Designing an antibody against a bacterial GTP cyclohydrolase

Our target is a protein annotated as a GTP cyclohydrolase from a Coxiellaceae bacterium, possibly just one domain of it. The site is a mostly helical surface with adjoining loops, where glutamates and glutamines lie among small and aromatic side chains. Our binder is an antibody Fv.

Target sequence: MHMFIIELTYTQPIDIVEQWLASHKAYLQEHFASGEFIASGPKIPRDGGIIVCIADQKSIQALIEEDPFYQQGIAEFRVREFKVSRHHDALKRLVDSDSSA

Starting design: VH: EVQLQESGPSLVKPSQTLSLTCSVTGDSVSSHLWSWIRKFPGNKLEYMGYIRSDGRTFYHPSLKSRISITRDTSKNQYYLQLNSVTTEDTATYYCARRPGRYWGQGTSVTVSS VL: DIVLTQSPATLSVTPGDSVSLSCRASQSVDDGVHWYQQKSHESPRLLIKYVPQLESGIPSRFSGSGSGTDFTLSINSVETEDFGMYFCQQAYTASRTFGGGTKLEIK

Co-folded model of the target and the binder:
């Protein structure tokens, strides 16, 4: 069971970032609803953001490429994969498929 | 120019398995989330479930014992299988890419003796 | 399950009228509501995603508002091509429940 830390670093001025922020939020909402995303938020200081997600090596690049910030060249994306050895009980439904066939 | 197209039988007998195919062009079924939705007579929509880019699925709880959504990435298709159908499963079936911009044209399925 | 209740069930109007369609969720869904139009023999057409975001290519006479449990689709100056069914959908949970629909028909 693997998770990914996706770090975004803005490469465009904040005015451009804000023009696309609504589209980026819709992307996040879609993948939170699916259980792919666990947490996200702006970095401190705010030069980008972090997304914590459940994916695999085959799907992580496709997931990143759906982001309007990727598509419009608004942020640079860095990815760290880790194997989940332990997780909080509150995350059990997300790390276990709720409706696997 | 993402396009989806449903295919499969228009008539299925009660207790049989309904099998539908969604053929996708202009995008890969290995990315995004891919849904099945149906519309009953009387204009009621039901979200049936989806398959994720990593192959994991979600099924509506009312269907969980009877439904399977699978994919074949080499054919760029994904599938609906609904077991043990009854006349209450008579509906128009749609495939769609989430969040909901792209839909197939729909395929009408009647469950009847 | 989250229940979405749409009202009214039918709304009869003359082209040029401005209208509002209601969707009420049984529990908070934040801004996780989509709106669809469906005409006879057509697939649903996404109008609004994650209220209030207007989908690309949808005329600006359509707008969505609301948050939490109470949502509204507004059509400013209805055109003849706007008649048909309108559905809300919650996209806050994986179940993605649809409302029962509102029929917009010519008076």
């Amino acid at each position: 069971m693997h998770m990914f830390i996706i770090e975004l670093t803005y490469t465009q001025p904040i005015d451009i970032v804000e023009q696309w922020l609504a589209s980026h939020k819709a992307y996040l909402q879609e993948h939170f609803a699916s259980g792919e995303f666990i947490a996200s938020g702006p970095k401190i200081p705010r030069d980008g953001g972090i997304i914590v997600c459940i994916a695999d090596q085959k799907s992580i690049q496709a997931l990143i490429e759906e982001d309007p910030f990727y598509q419009q060249g608004i942020a640079e994306f860095r990815v760290r994969e880790f194997k989940v050895s332990r997780h909080h009980d509150a995350l059990k439904r997300l790390v276990d498929s709720d409706s696997s066939a | 120019e993402v396009q989806l197209q449903e295919s499969g039988p228009s008539l299925v007998k009660p207790s049989q398995t309904l099998s539908l195919t969604c053929s996708v062009t202009g995008d890969s079924v290995s990315s995004h989330l891919w849904s099945w939705i149906r519309k009953f007579p009387g204009n009621k929509l039901e979200y049936m479930g989806y398959i994720r880019s990593d192959g994991r699925t979600f099924y509506h709880p009312s269907l969980k014992s009877r439904i399977s959504i699978t994919r074949d990435t080499s054919k760029n298709q994904y599938y609906l299988q609904l077991n043990s159908v009854t006349t209450e499963d008579t509906a128009t079936y749609y495939c769609a890419r989430r969040p909901g911009r792209y839909w197939g044209q729909g395929t009408s399925v009647t469950v009847s003796s | 399950d989250i229940v979405l209740t749409q009202s009214p069930a039918t709304l009869s109007v003359t082209p040029g009228d401005s209208v509002s369609l209601s969707c009420r969720a049984s529990q908070s869904v934040d801004d996780g509501v989509h709106w669809y139009q469906q005409k006879s023999h057509e697939s649903p057409r996404l109008l609004i995603k994650y209220v209030p975001q207007l989908e690309s290519g949808i005329p600006s006479r359509f707008s969505g508002s609301g948050s939490g449990t109470d949502f509204t689709l507004s059509i400013n100056s209805v055109e003849t091509e706007d008649f048909g069914m309108y559905f809300c959908q919650q996209a806050y949970t994986a179940s993605r429940t649809f409302g029962g629909g509102t029929k917009l028909e010519i008076k």

Every structure and every change in binding we discuss comes from computation, not experiment. Numbering is sequential along each chain. Antibody residues carry VH or VL, and unlabelled ones belong to the target.

In the starting model, VH R98, VL R96 and VL Y50 converge on E30. VH Y50 and VH R52 meet S34, VH H32 reaches E66, and VL D31 pairs with K25. Each design is built on the best so far, the baseline, and compared with it.

We begin with VH R52H + VL Y50F, a far poorer predicted binder that cannot be placed reliably on the target. The arginine, in CDR-H2, hydrogen bonds to the S34 backbone, and the tyrosine, in CDR-L2, to E30. Histidine is shorter and phenylalanine has no hydroxyl, so either mutation could cost a polar anchor.

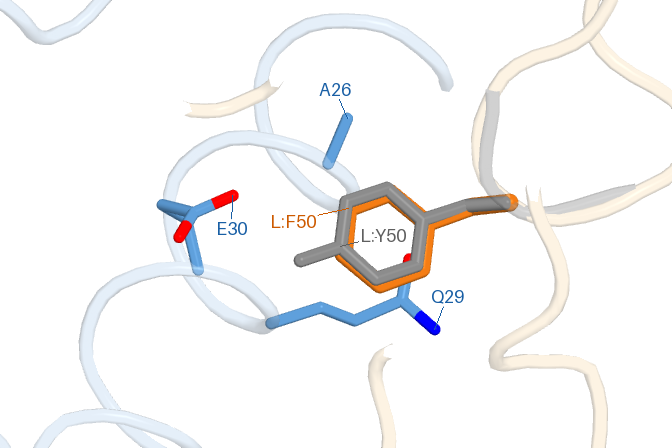
VL Y50F laid onto the baseline pose by A26, Q29 and E30, with the old side chain gray, the new one orange and target residues blue. Dashes in these pictures mark polar contacts in a single prediction; the text goes by what most predictions agree on, which may be fewer bonds.

VL R96L, in CDR-L3, is predicted to be very harmful. The arginine forms a salt bridge with E30, which leucine cannot do, and no dependable pose emerges. This lone mutation suggests that the positive charge matters.

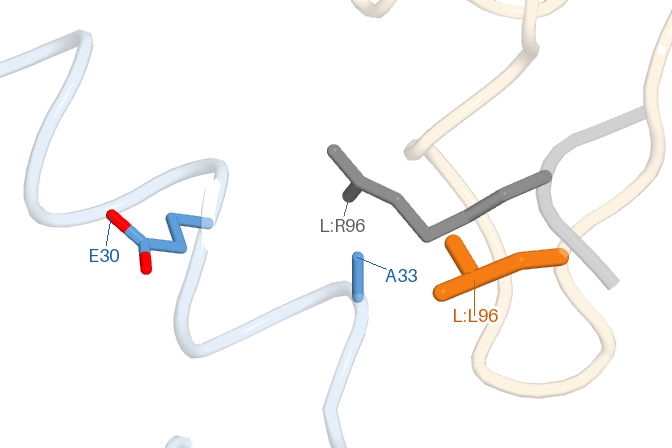
VL R96L beside E30 and A33.

With VH T57L we expect a much weaker binder, again without a convincing pose. This CDR-H2 threonine only grazes S100, so its contacts do not explain the size of the loss.

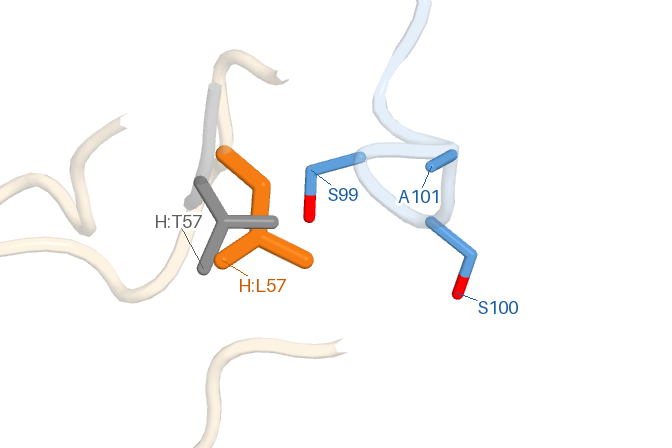
VH T57L near S99, S100 and A101.

VH S53R + VL Y50R gives a far poorer predicted binder, with an uncertain placement. The CDR-H2 serine brushes E36 and S59, while the tyrosine rests against A26 and Q29. Arginines might seem suited to an acidic site, but one could crowd the serine's space and the other gives up an aromatic ring.

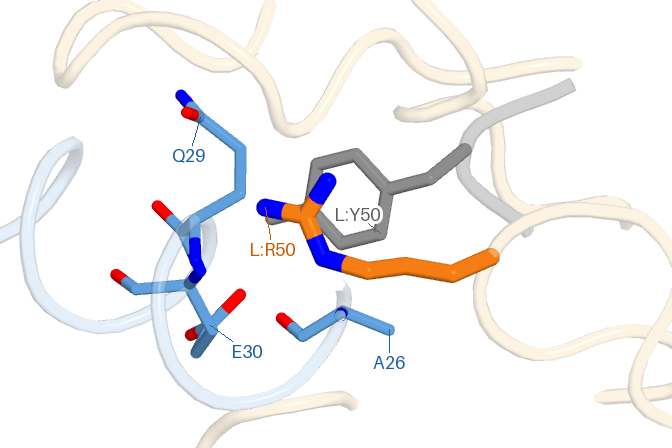
VL Y50R with A26, Q29 and E30.

VH S53I + VH P99G is predicted to do great harm, and the model settles on no clear complex. Both original residues touch the target lightly, the CDR-H3 proline at E30. Isoleucine adds greasy bulk near polar groups and glycine may loosen the loop, but we cannot separate the effects.

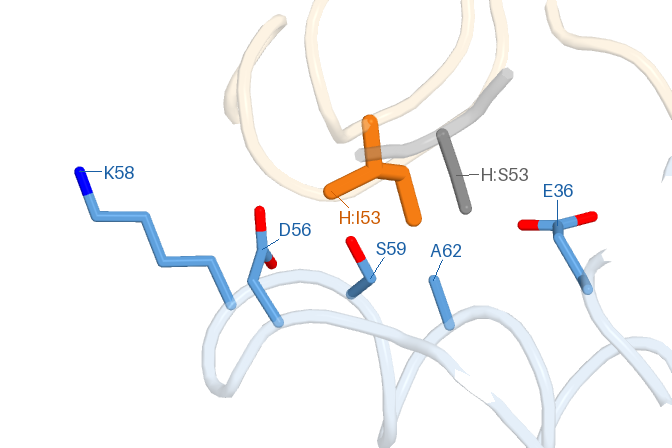
VH S53I among E36, D56, K58, S59 and A62.

Next, VH R98G + VL R96N is expected to bind far more weakly. These arginines, from the two CDR3 loops, each form a salt bridge with E30. Both replacements are neutral, which plausibly explains why no reliable pose remains.

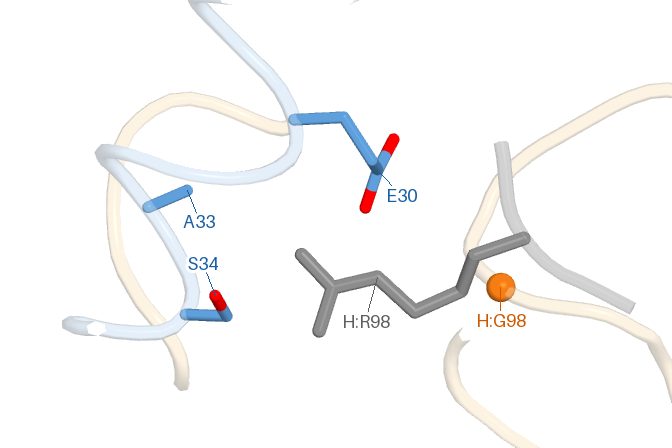
VH R98G laid onto the baseline pose by E30, A33 and S34.

VH V29I + VH S31I, in CDR-H1, is a far better predicted binder and becomes the baseline. VH position 29 makes no lasting target contact with either residue. At VH position 31, serine skims A62 and E66, whereas isoleucine lies against K58, probably using the lysine's hydrocarbon stem.

The pose also shifts. VH S30 meets K58, VH H32 moves from E66 to A62, and VH R52 gains a hydrogen bond to the G35 backbone, while VH R98 loses its salt bridge to E30. The gain may belong to this whole rearrangement.

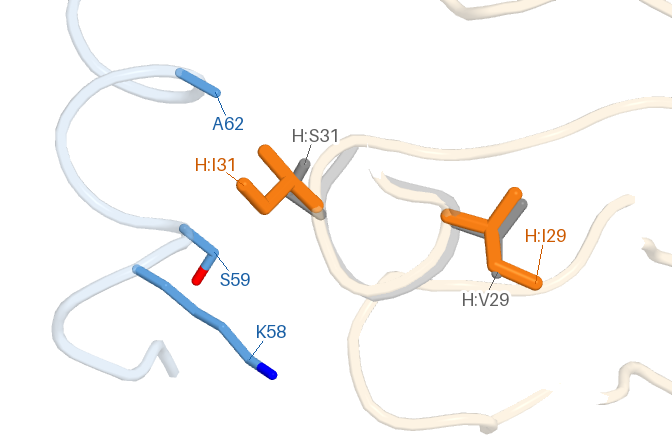
VH V29I + VH S31I near K58, S59 and A62, with the old binder laid onto the new pose.

VL Y92N is predicted to be severely harmful, leaving the pose unresolved. This CDR-L3 tyrosine leans on Q29 and hydrogen bonds to it through its own backbone. Asparagine could in principle keep that bond, so the ring is the likelier loss.

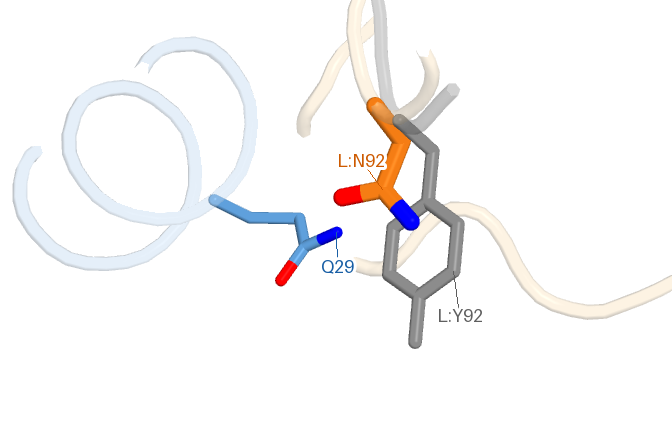
VL Y92N laid onto the baseline pose beside Q29.

Restoring serine with VH I31S makes a much poorer predicted binder. The isoleucine that covers K58 is gone, and no trustworthy pose is found. So VH I29 alone does not sustain the gain, although whether it contributes stays open.

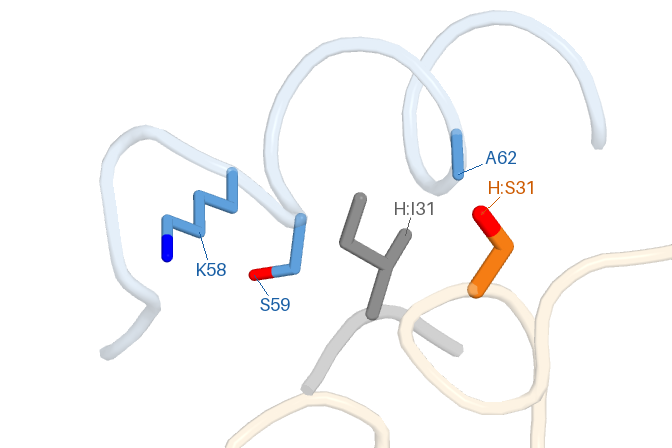
VH I31S with K58, S59 and A62.

VH Y50M + VH D54N, in CDR-H2, is expected to be a far weaker binder. Tyrosine sits against S34, which methionine hardly reaches, and the asparagine brushes D56 where aspartate had no stable contact. VH R98 regains its E30 salt bridge but leaves H31, and VH R52 loses its bond to G35. The missing ring may be responsible, though neither mutation is tested alone.

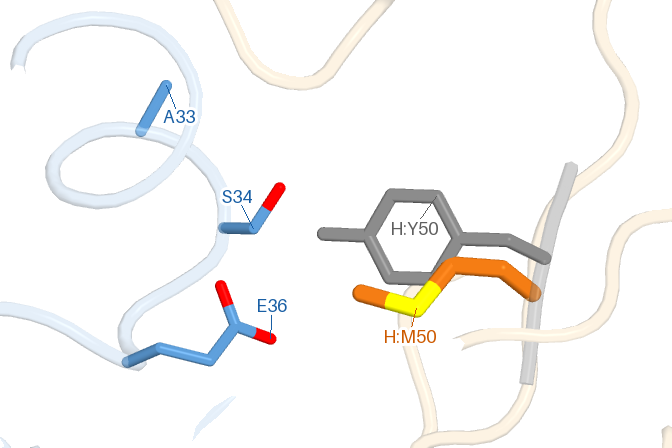
VH Y50M next to A33, S34 and E36.

VL D31N, in CDR-L1, is predicted to be helpful, and we carry it forward. In the shifted pose, aspartate and asparagine both rest on A22, and a neutral amide probably suits that nonpolar neighbor better. Elsewhere, VH S53 gains a hydrogen bond to S59 and VH R98 settles against E30, while VL Q53 loses its bond to Q72.

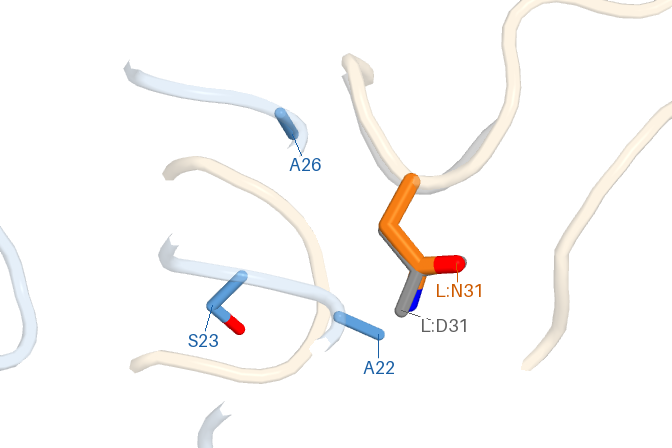
VL D31N with A22, S23 and A26.

VH S30T is predicted to be harmless, with no real gain, so the baseline stays. Threonine keeps the serine's backbone hydrogen bond to S59 but loses the contact with K58, which is apparently dispensable at this position.

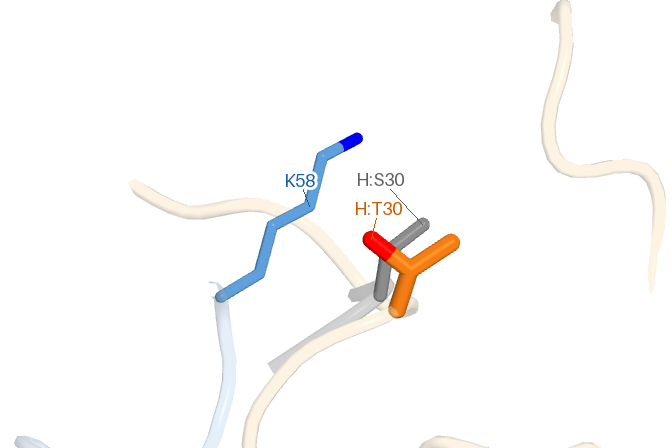
VH S30T beside K58.

For VL V51T, in CDR-L2, expected binding is essentially unchanged, and we keep valine. The two similarly shaped residues both bond to S23 through their own backbone, which likely explains the indifference.

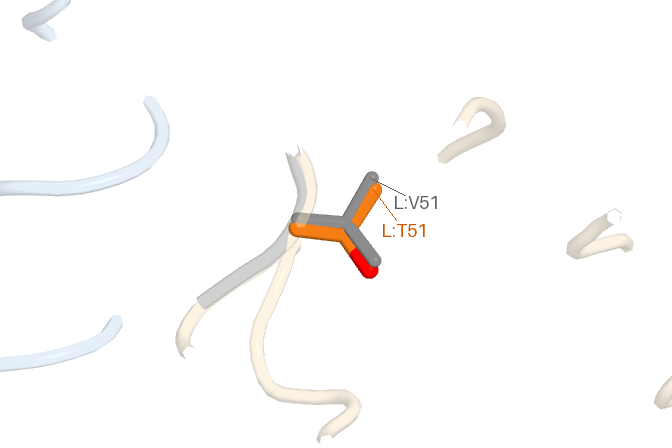
VL V51T, with no target residue close enough to be drawn.

VL Q53M + VL R96K is expected to be a stronger binder and takes over as the baseline. The CDR-L2 glutamine touches W20 and P68 and hydrogen bonds to Q71. Methionine gives up that bond but nestles against W20, P68, Q71 and Q72, a plausible home for a flexible nonpolar chain. Lysine preserves the E30 salt bridge and adds close contact there. VH R56 also gains a bond to the V95 backbone, while VH S53 loses its bond to S59. Neither mutation can claim the credit alone.

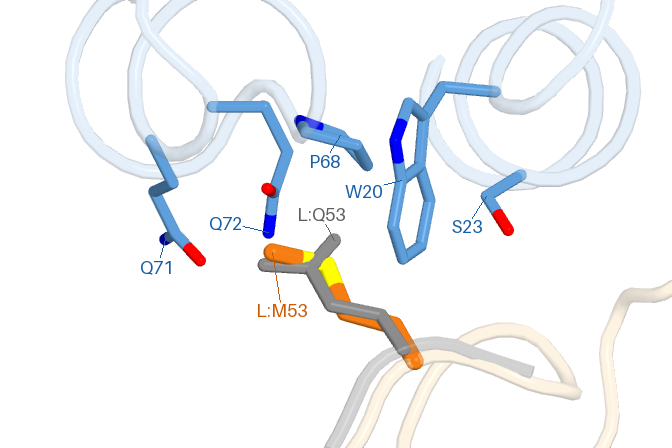
VL Q53M among W20, S23, P68, Q71 and Q72.

VL Y50D + VL K96G yields a far poorer predicted binder with no credible pose. The tyrosine now spans S23, A26, Y27, E30 and P68, and the lysine pairs with E30. We remove a ring and a positive charge while putting an acid near a glutamate, and any of these could hurt.

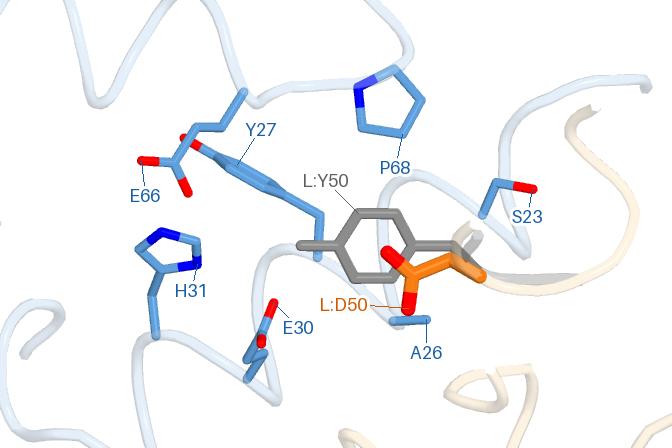
VL Y50D laid onto the baseline pose with S23, A26, Y27, E30, H31, E66 and P68.

The best design overall therefore carries VH V29I + VH S31I + VL D31N + VL Q53M + VL R96K. It is a far better predicted binder than the start, with a confidently modelled interface.

Final design: VH: EVQLQESGPSLVKPSQTLSLTCSVTGDSISIHLWSWIRKFPGNKLEYMGYIRSDGRTFYHPSLKSRISITRDTSKNQYYLQLNSVTTEDTATYYCARRPGRYWGQGTSVTVSS VL: DIVLTQSPATLSVTPGDSVSLSCRASQSVDNGVHWYQQKSHESPRLLIKYVPMLESGIPSRFSGSGSGTDFTLSINSVETEDFGMYFCQQAYTASKTFGGGTKLEIK

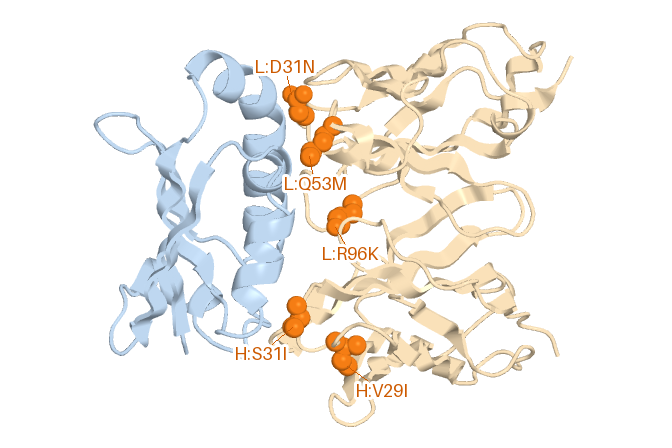
The whole final complex, with the target pale blue, the binder pale orange and side chains that differ from the start as orange spheres.

So what does this target want? The predictions favor a positive side chain at VL position 96 facing E30, with VH R98 nearby, which in the final model forms salt bridges with E36 and E66. They favor isoleucine at VH position 31 against K58, tyrosine at VL position 92 against Q29, and neutral asparagine at VL position 31 by A22.

With less certainty, because these change only in pairs, they favor VL Y50 across the helix bearing E30, VH Y50 and VH R52 at S34, and VL M53 by W20 and P68. Similar side chains are tolerated at VH position 30 and VL position 51. The predictions argue against stripping positive charge from around E30, replacing the contacting tyrosines, or putting leucine at VH position 57, and they caution against bulk at VH position 53.